# Side-chain edits to a minibinder against an IPExxxVDY family protein

The target is an IPExxxVDY family protein from Hymenobacter, possibly a single domain of it.

Target sequence: MTNSIITFSAAYDDGLGIFDVTIRHRAIEAHMHFYGEPDAWNQFGKQLLSFPRSAVDCVTFEAGSNAQDQDFLILQAYCYNAGGHSALKVVVADNHNDPSRYRLEFSIPAEPASLNKLGRLLSGWQIENNSEIVWEAQVS

The starting design is a helical minibinder of 74 residues.

Starting sequence: SNAEEYLKYLLKEKKERIKELQEAPEEEKLEIINQILEILNAIMENEEFPEKYREKAKDIYQVHRKMQKRAEAQ

Backbone model:
């Protein structure tokens, strides 16, 4: 069984961040692209550096809009038991009506140290200088 | 110069198409993505343009190319 992988791609264009995320988990491959502030991933990464601050801590990134006909992404680090075990929740949806509608929701198990590593990768990412980073989830 | 004016035109067109893409209904997105890629290709292929603009256009092209491939697969 292979570890889950998230590939973050970016380009910078005149104050605009252009982002792509590809998530591979088991038999699922999910994609999301969005435009935003160039430091959008840096901000999420900074929050992950100290995750978890408690056994009920969570750190959430959201892109797009959970509204009719809008693409939507959530990445959320959270603890799922009192022993401090953690995961990264993934939601990818397009919010269309049936029959074109899709929604993916799953969690990638990842130990806190692995999520802290994601934090270091994202918080240090200068998208003008490096177009891609890859994170491989580690359970232990 | 003519090259400088042409580059400014292409950069403006790119910016407008990206704004358009952000607001476009799903059925229009692939066509707009294709237009963005054509503009970026025009920037990359013109040897009269400064290298920094050509290299930046390549980076932007690669991200939009991923968008194009996914839209075509649907």
């Amino acid at each position: 069984m292979t570890n889950s992988i998230i590939t973050f791609s970016a380009a910078y264009d005149d104050g605009l961040g252009i982002f792509d995320v590809t998530i591979r988990h088991r038999a699922i491959e999910a994609h999301m692209h969005f435009y935003g502030e160039p430091d959008a991933w840096n901000q999420f990464g900074k929050q992950l550096l100290s995750f978890p601050r408690s056994a009920v801590d969570c750190v959430t990134f959201e892109a797009g809009s959970n509204a009719q006909d809008q693409d939507f992404l959530i990445l959320q680090a959270y603890c799922y038991n009192a022993g401090g075990h953690s995961a990264l929740k993934v939601v990818v949806a397009d919010n269309h009506n049936d029959p074109s509608r899709y929604r993916l929701e799953f969690s990638i198990p990842a130990e806190p140290a692995s999520l802290n590593k994601l934090g270091r990768l994202l918080s240090g990412w200068q998208i003008e200088n490096n177009s891609e980073i890859v994170w491989e989830a580690q359970v232990s | 110069s003519n090259a400088e004016e042409y580059l400014k035109y292409l950069l403006k067109e790119k910016k407008e198409r990206i704004k358009e893409l952000q607001e476009a209904p799903e059925e229009e997105k692939l066509e707009i993505i294709n237009q963005i890629l054509e503009i970026l290709n025009a920037i990359m292929e013109n040897e009269e343009f400064p290298e920094k603009y050509r290299e930046k256009a390549k980076d932007i092209y690669q991200v939009h190319r991923k968008m194009q491939k996914r839209a075509e697969a649907q």

The target site lies mostly on β-strands. It offers nonpolar and aromatic groups, including Ala10, Ile18 and Tyr35, alongside polar and acidic ones such as Ser9, Asp13, Asp20, His31 and His33.

All structures and binding outcomes here are computational predictions, not measurements. Each mutant carries one edit to the reference, the best design up to that point.

## K56F

Predicted affinity falls sharply with K56F, in helix 3. Lys56 only grazes the target's Tyr12, Asp13 and Asp14, yet the mutant cannot be placed reliably. A rigid, nonpolar ring may be a poor fit beside this acidic stretch.

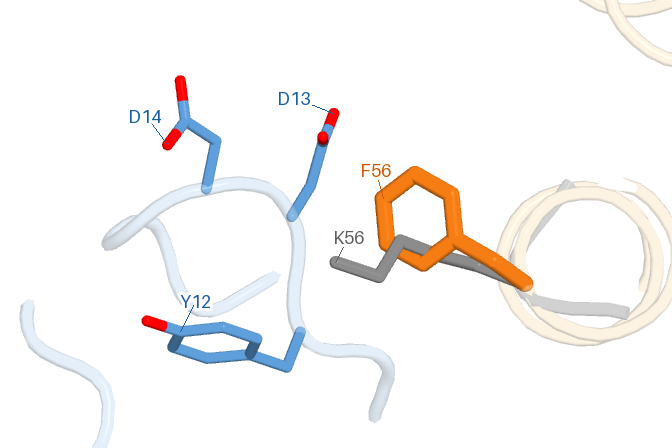
K56F near target Tyr12, Asp13 and Asp14, with the old side chain gray, the new one orange and target residues blue. Throughout, dashed lines are the polar contacts of just the one model drawn; the text counts only contacts that most of the models share.

## I60R

The calculation strongly disfavors I60R, also in helix 3. Ile60 rests against target Asp13 and Ile18, whereas the mutant has no dependable binding mode. Arginine could in principle pair with the aspartate, but its long, charged side chain probably cannot replace isoleucine's compact packing.

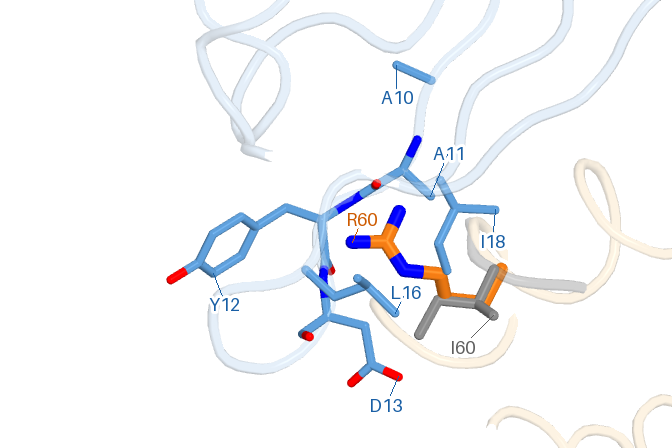
I60R, overlaid on the earlier design's pose, with target Ala10 to Asp13, Leu16 and Ile18.

## Q22W

Q22W, in helix 1, lowers predicted affinity. Both glutamine and tryptophan lie against target Tyr35, so the larger ring adds no new partner. The contacts do not account for the decline.

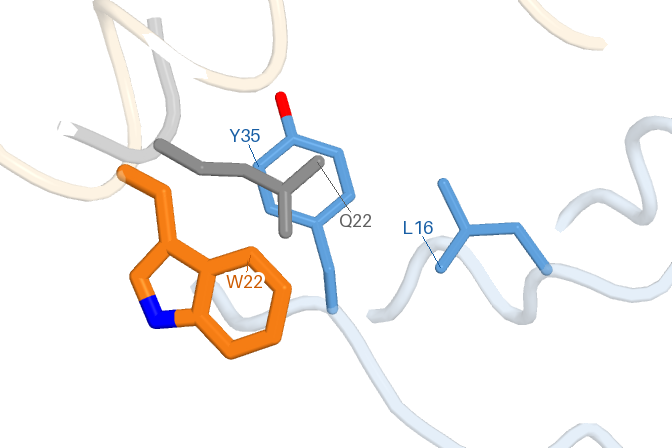
Q22W beside target Leu16 and Tyr35.

## I60F

With I60F, predicted affinity drops steeply. The helix 3 contact with target Asp13 and Ile18 gives way to an uncertain placement, even though the side chain stays hydrophobic. Together with the arginine result, this suggests limited room at position 60.

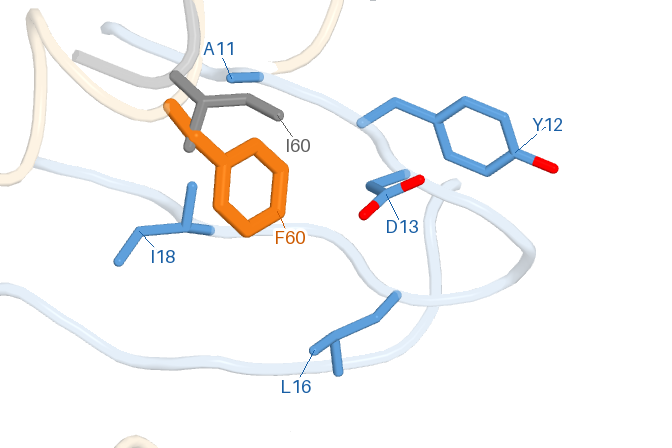
I60F with target Ala11, Tyr12, Asp13, Leu16 and Ile18.

## K66R

K66R, in helix 3, is heavily disfavored by the calculation. Lys66 hydrogen-bonds to target Ser9, lies against Asp20 and forms a salt bridge with Glu132; arginine merely brushes Ser9 and Asp20. Binder Val63 also loses target Ala10, while binder Glu26 gains target His96. The charge is unchanged, so the bulkier guanidinium group may be shifting the binder.

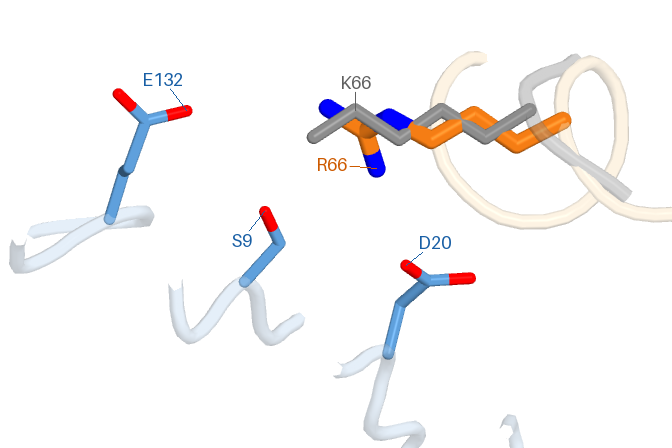
K66R with target Ser9, Asp20 and Glu132.

## H64K

A large fall in predicted affinity follows H64K. From helix 3, His64 sits against target Ile18 and hydrogen-bonds to Tyr35, but the lysine mutant finds no convincing position. A flexible, charged chain probably cannot reproduce the flat ring's combination of packing and directed bonding.

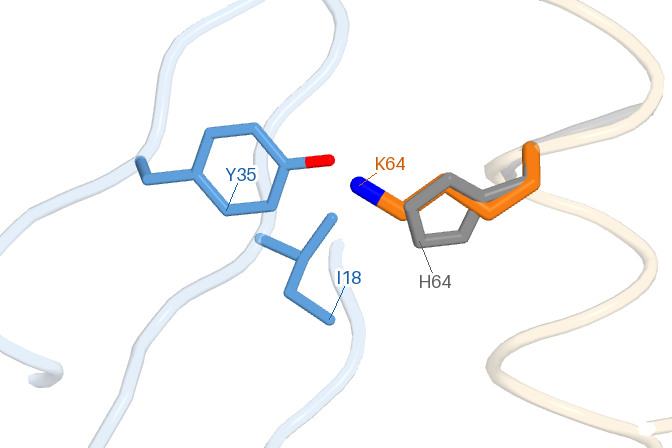
H64K, superimposed on the earlier design's pose, beside target Ile18 and Tyr35.

## Q22V

The calculation ranks Q22V far below the reference. Valine keeps the helix 1 contact with target Tyr35, so the contacts again leave the result unexplained. Glutamine is generally more at home in a helix than valine or tryptophan, which may contribute.

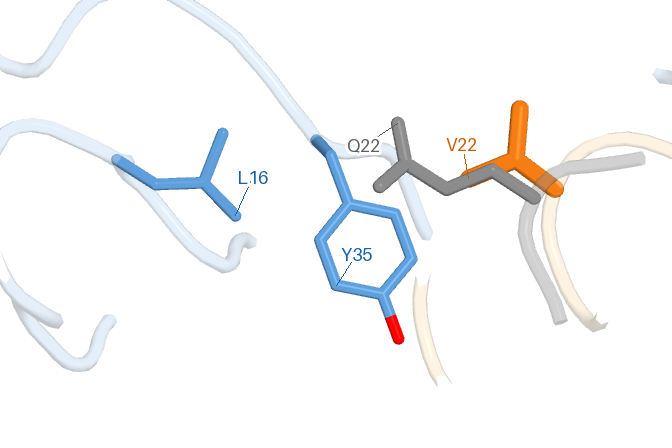
Q22V beside target Leu16 and Tyr35.

## K14A

Predicted affinity falls markedly for K14A, in helix 1. Alanine removes the salt bridge from Lys14 to target Asp13, and the modelled complex becomes unreliable. That charge pair plausibly helps position the helix.

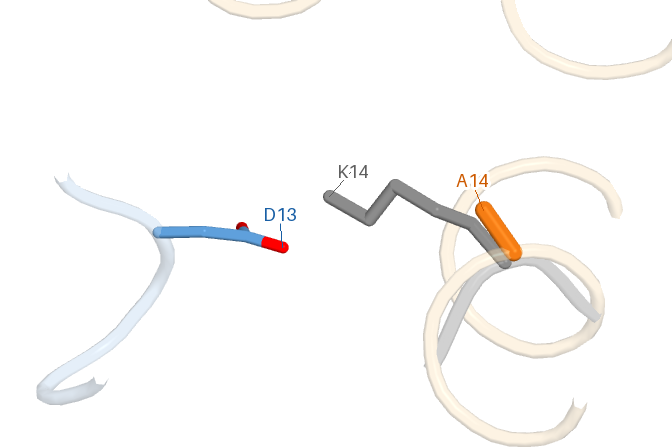
K14A, laid over the earlier design's pose, with target Asp13.

## L21M

Predicted affinity rises with L21M, which becomes the reference. Leu21, in helix 1, contacts target Tyr35; methionine keeps that contact and reaches His33 as well. Binder Lys66 also settles against target Ser9. The longer, unbranched side chain may adapt better to these neighboring rings.

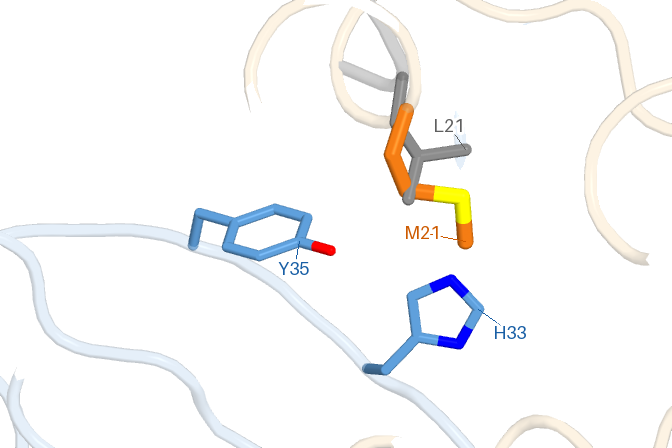
L21M with target His33 and Tyr35.

## H64F

H64F is strongly disfavored by the calculation. Histidine's contacts from helix 3 to target Ile18 and Tyr35 are replaced by a poorly defined interface. Phenylalanine retains a flat ring but cannot make the hydrogen bond to Tyr35, suggesting that aromatic character alone is insufficient.

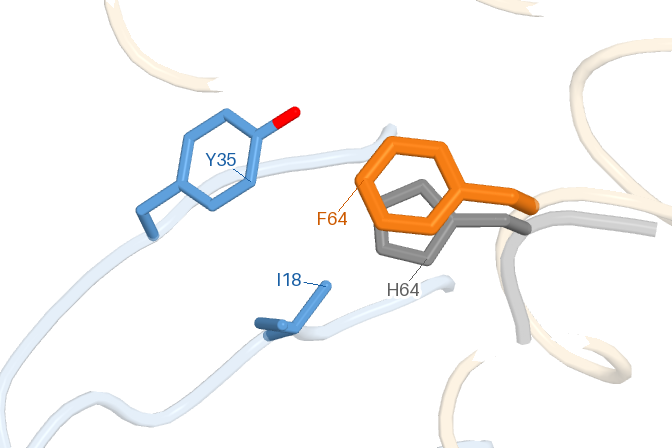
H64F beside target Ile18 and Tyr35.

## V63M

The calculation favors V63M, and it joins L21M in the reference. Val63, in helix 3, touches target Ala10, Ala11 and Ile18. Methionine spreads across Ser9, Ala10, Ile18, Phe19 and Asp20, apparently covering surface that valine is too short to reach. Binder Lys66 gives up its packing on target Ser9 and Asp20 and its salt bridge to Glu132, a cost the broader coverage seems to outweigh.

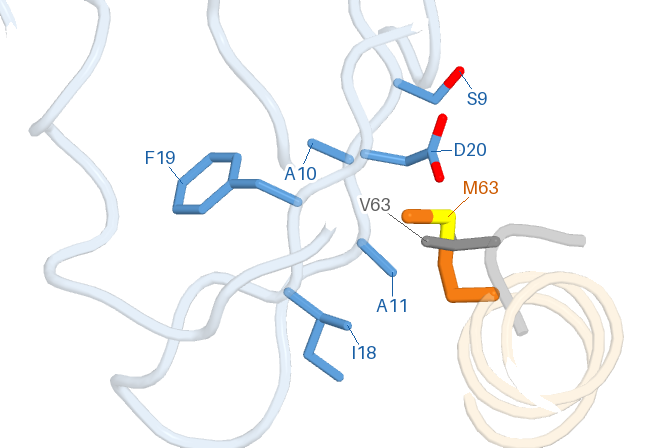
V63M with target Ser9, Ala10, Ala11, Ile18, Phe19 and Asp20.

## K56N

K56N raises predicted affinity and is carried forward with both methionines. In the reference, Lys56 of helix 3 makes only glancing contact with target Tyr12, whereas asparagine hydrogen-bonds to that residue's backbone. A short amide suits an exposed backbone group, and this bond, unavailable to phenylalanine, likely explains the gain.

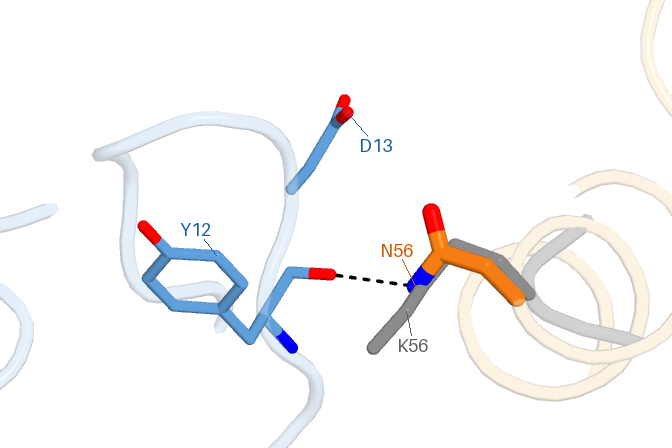
K56N beside target Tyr12 and Asp13.

## I36M

Predicted affinity falls with I36M, in helix 2. Ile36 just skims target Tyr35, and methionine makes no lasting contact with the target, while binder Lys66 regains target Asp20. These small changes explain little; the edit may instead disturb packing among the binder's own helices.

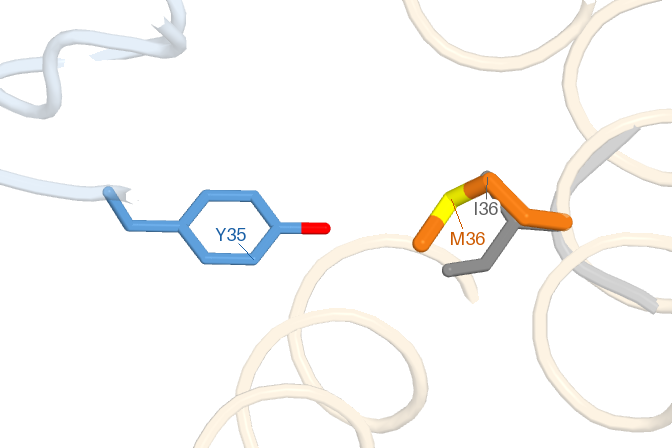
I36M near target Tyr35.

## M67A

M67A, in helix 3, is disfavored by the calculation. Alanine still contacts target His33, as methionine does. Its lone methyl group presumably covers less of the ring and leaves the interface looser.

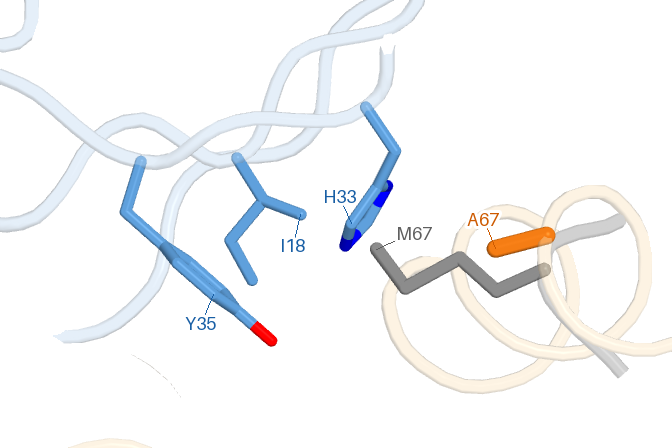
M67A with target Ile18, His33 and Tyr35.

## H64V

For H64V, predicted affinity falls a long way. Valine keeps neither of His64's contacts from helix 3, with target Ile18 and Tyr35. Binder Met21 moves from target Tyr35 to His33, and binder Gln22 loses Tyr35 too. At target His96, binder Ala24 and Pro25 take the place of Glu26. The rearrangement suggests that His64 helps set the orientation of the whole binder.

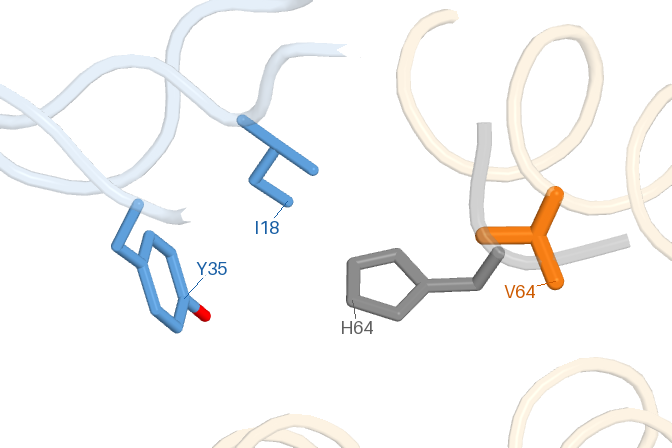
H64V beside target Ile18 and Tyr35.

## K66T

K66T leaves predicted affinity about the same, and the reference keeps its lysine. By now Lys66, in helix 3, offers only a hydrogen bond to target Ser9; threonine loses it and lightly touches Asp20. With Met63 present, the bond appears dispensable. Arginine's penalty may therefore reflect its bulk, although that edit was made before Met63 was introduced.

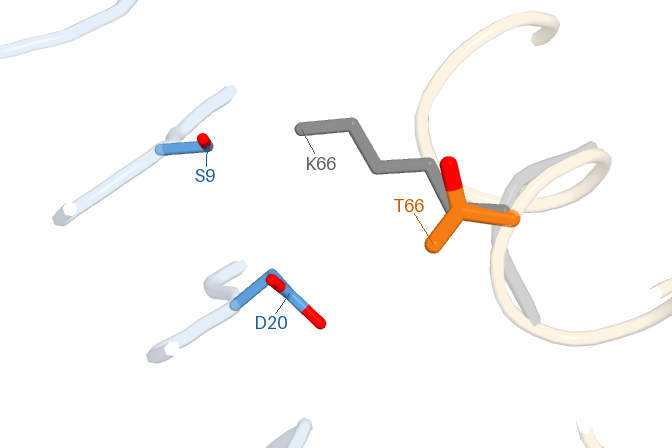
K66T with target Ser9 and Asp20.

## The final design

The best design combines L21M, V63M and K56N. The calculation favors it over the start by a wide margin and models its interface with confidence. In this model, binder Met21 contacts target Tyr35 but no longer His33, while binder Met63 also reaches target Ala11.

Final sequence: SNAEEYLKYLLKEKKERIKEMQEAPEEEKLEIINQILEILNAIMENEEFPEKYRENAKDIYQMHRKMQKRAEAQ

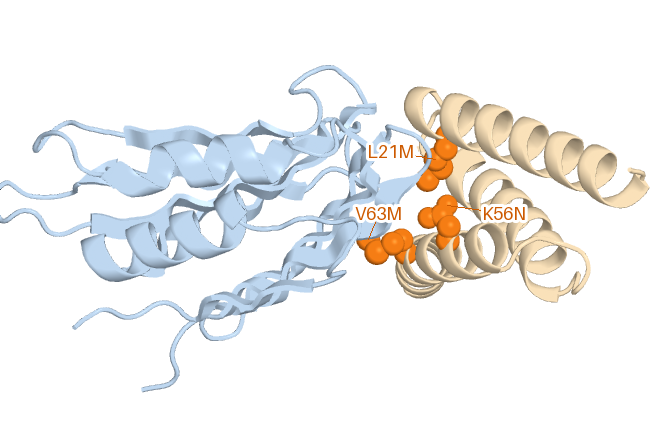
The final complex, with the target pale blue, the binder pale orange and side chains that differ from the start as orange spheres.

## What the target wants from a binder

The predictions favor an interface carried by helix 3 and supported by helix 1. Target Ile18 is covered by a compact isoleucine at binder position 60, a far-reaching methionine at 63 and a histidine at 64 that also hydrogen-bonds to target Tyr35. Methionine at 21 and glutamine at 22 are preferred against that tyrosine, and methionine at 67 against target His33.

The favored polar contacts are binder Lys14 with target Asp13 and binder Asn56 with the target's Tyr12 backbone. Binder Arg70 forms a salt bridge with target Asp20 and hydrogen bonds to Thr22 and His31, though no edit tests its importance. Position 66 accepts lysine or threonine in the final background.

The predictions argue against bulky replacements at binder positions 56, 60 and 66, and against lysine, phenylalanine or valine in place of His64. They also disfavor trimming Lys14 or Met67 to alanine, tryptophan or valine at 22, and methionine at 36. Added size is favored where a flexible side chain reaches more of the target's surface.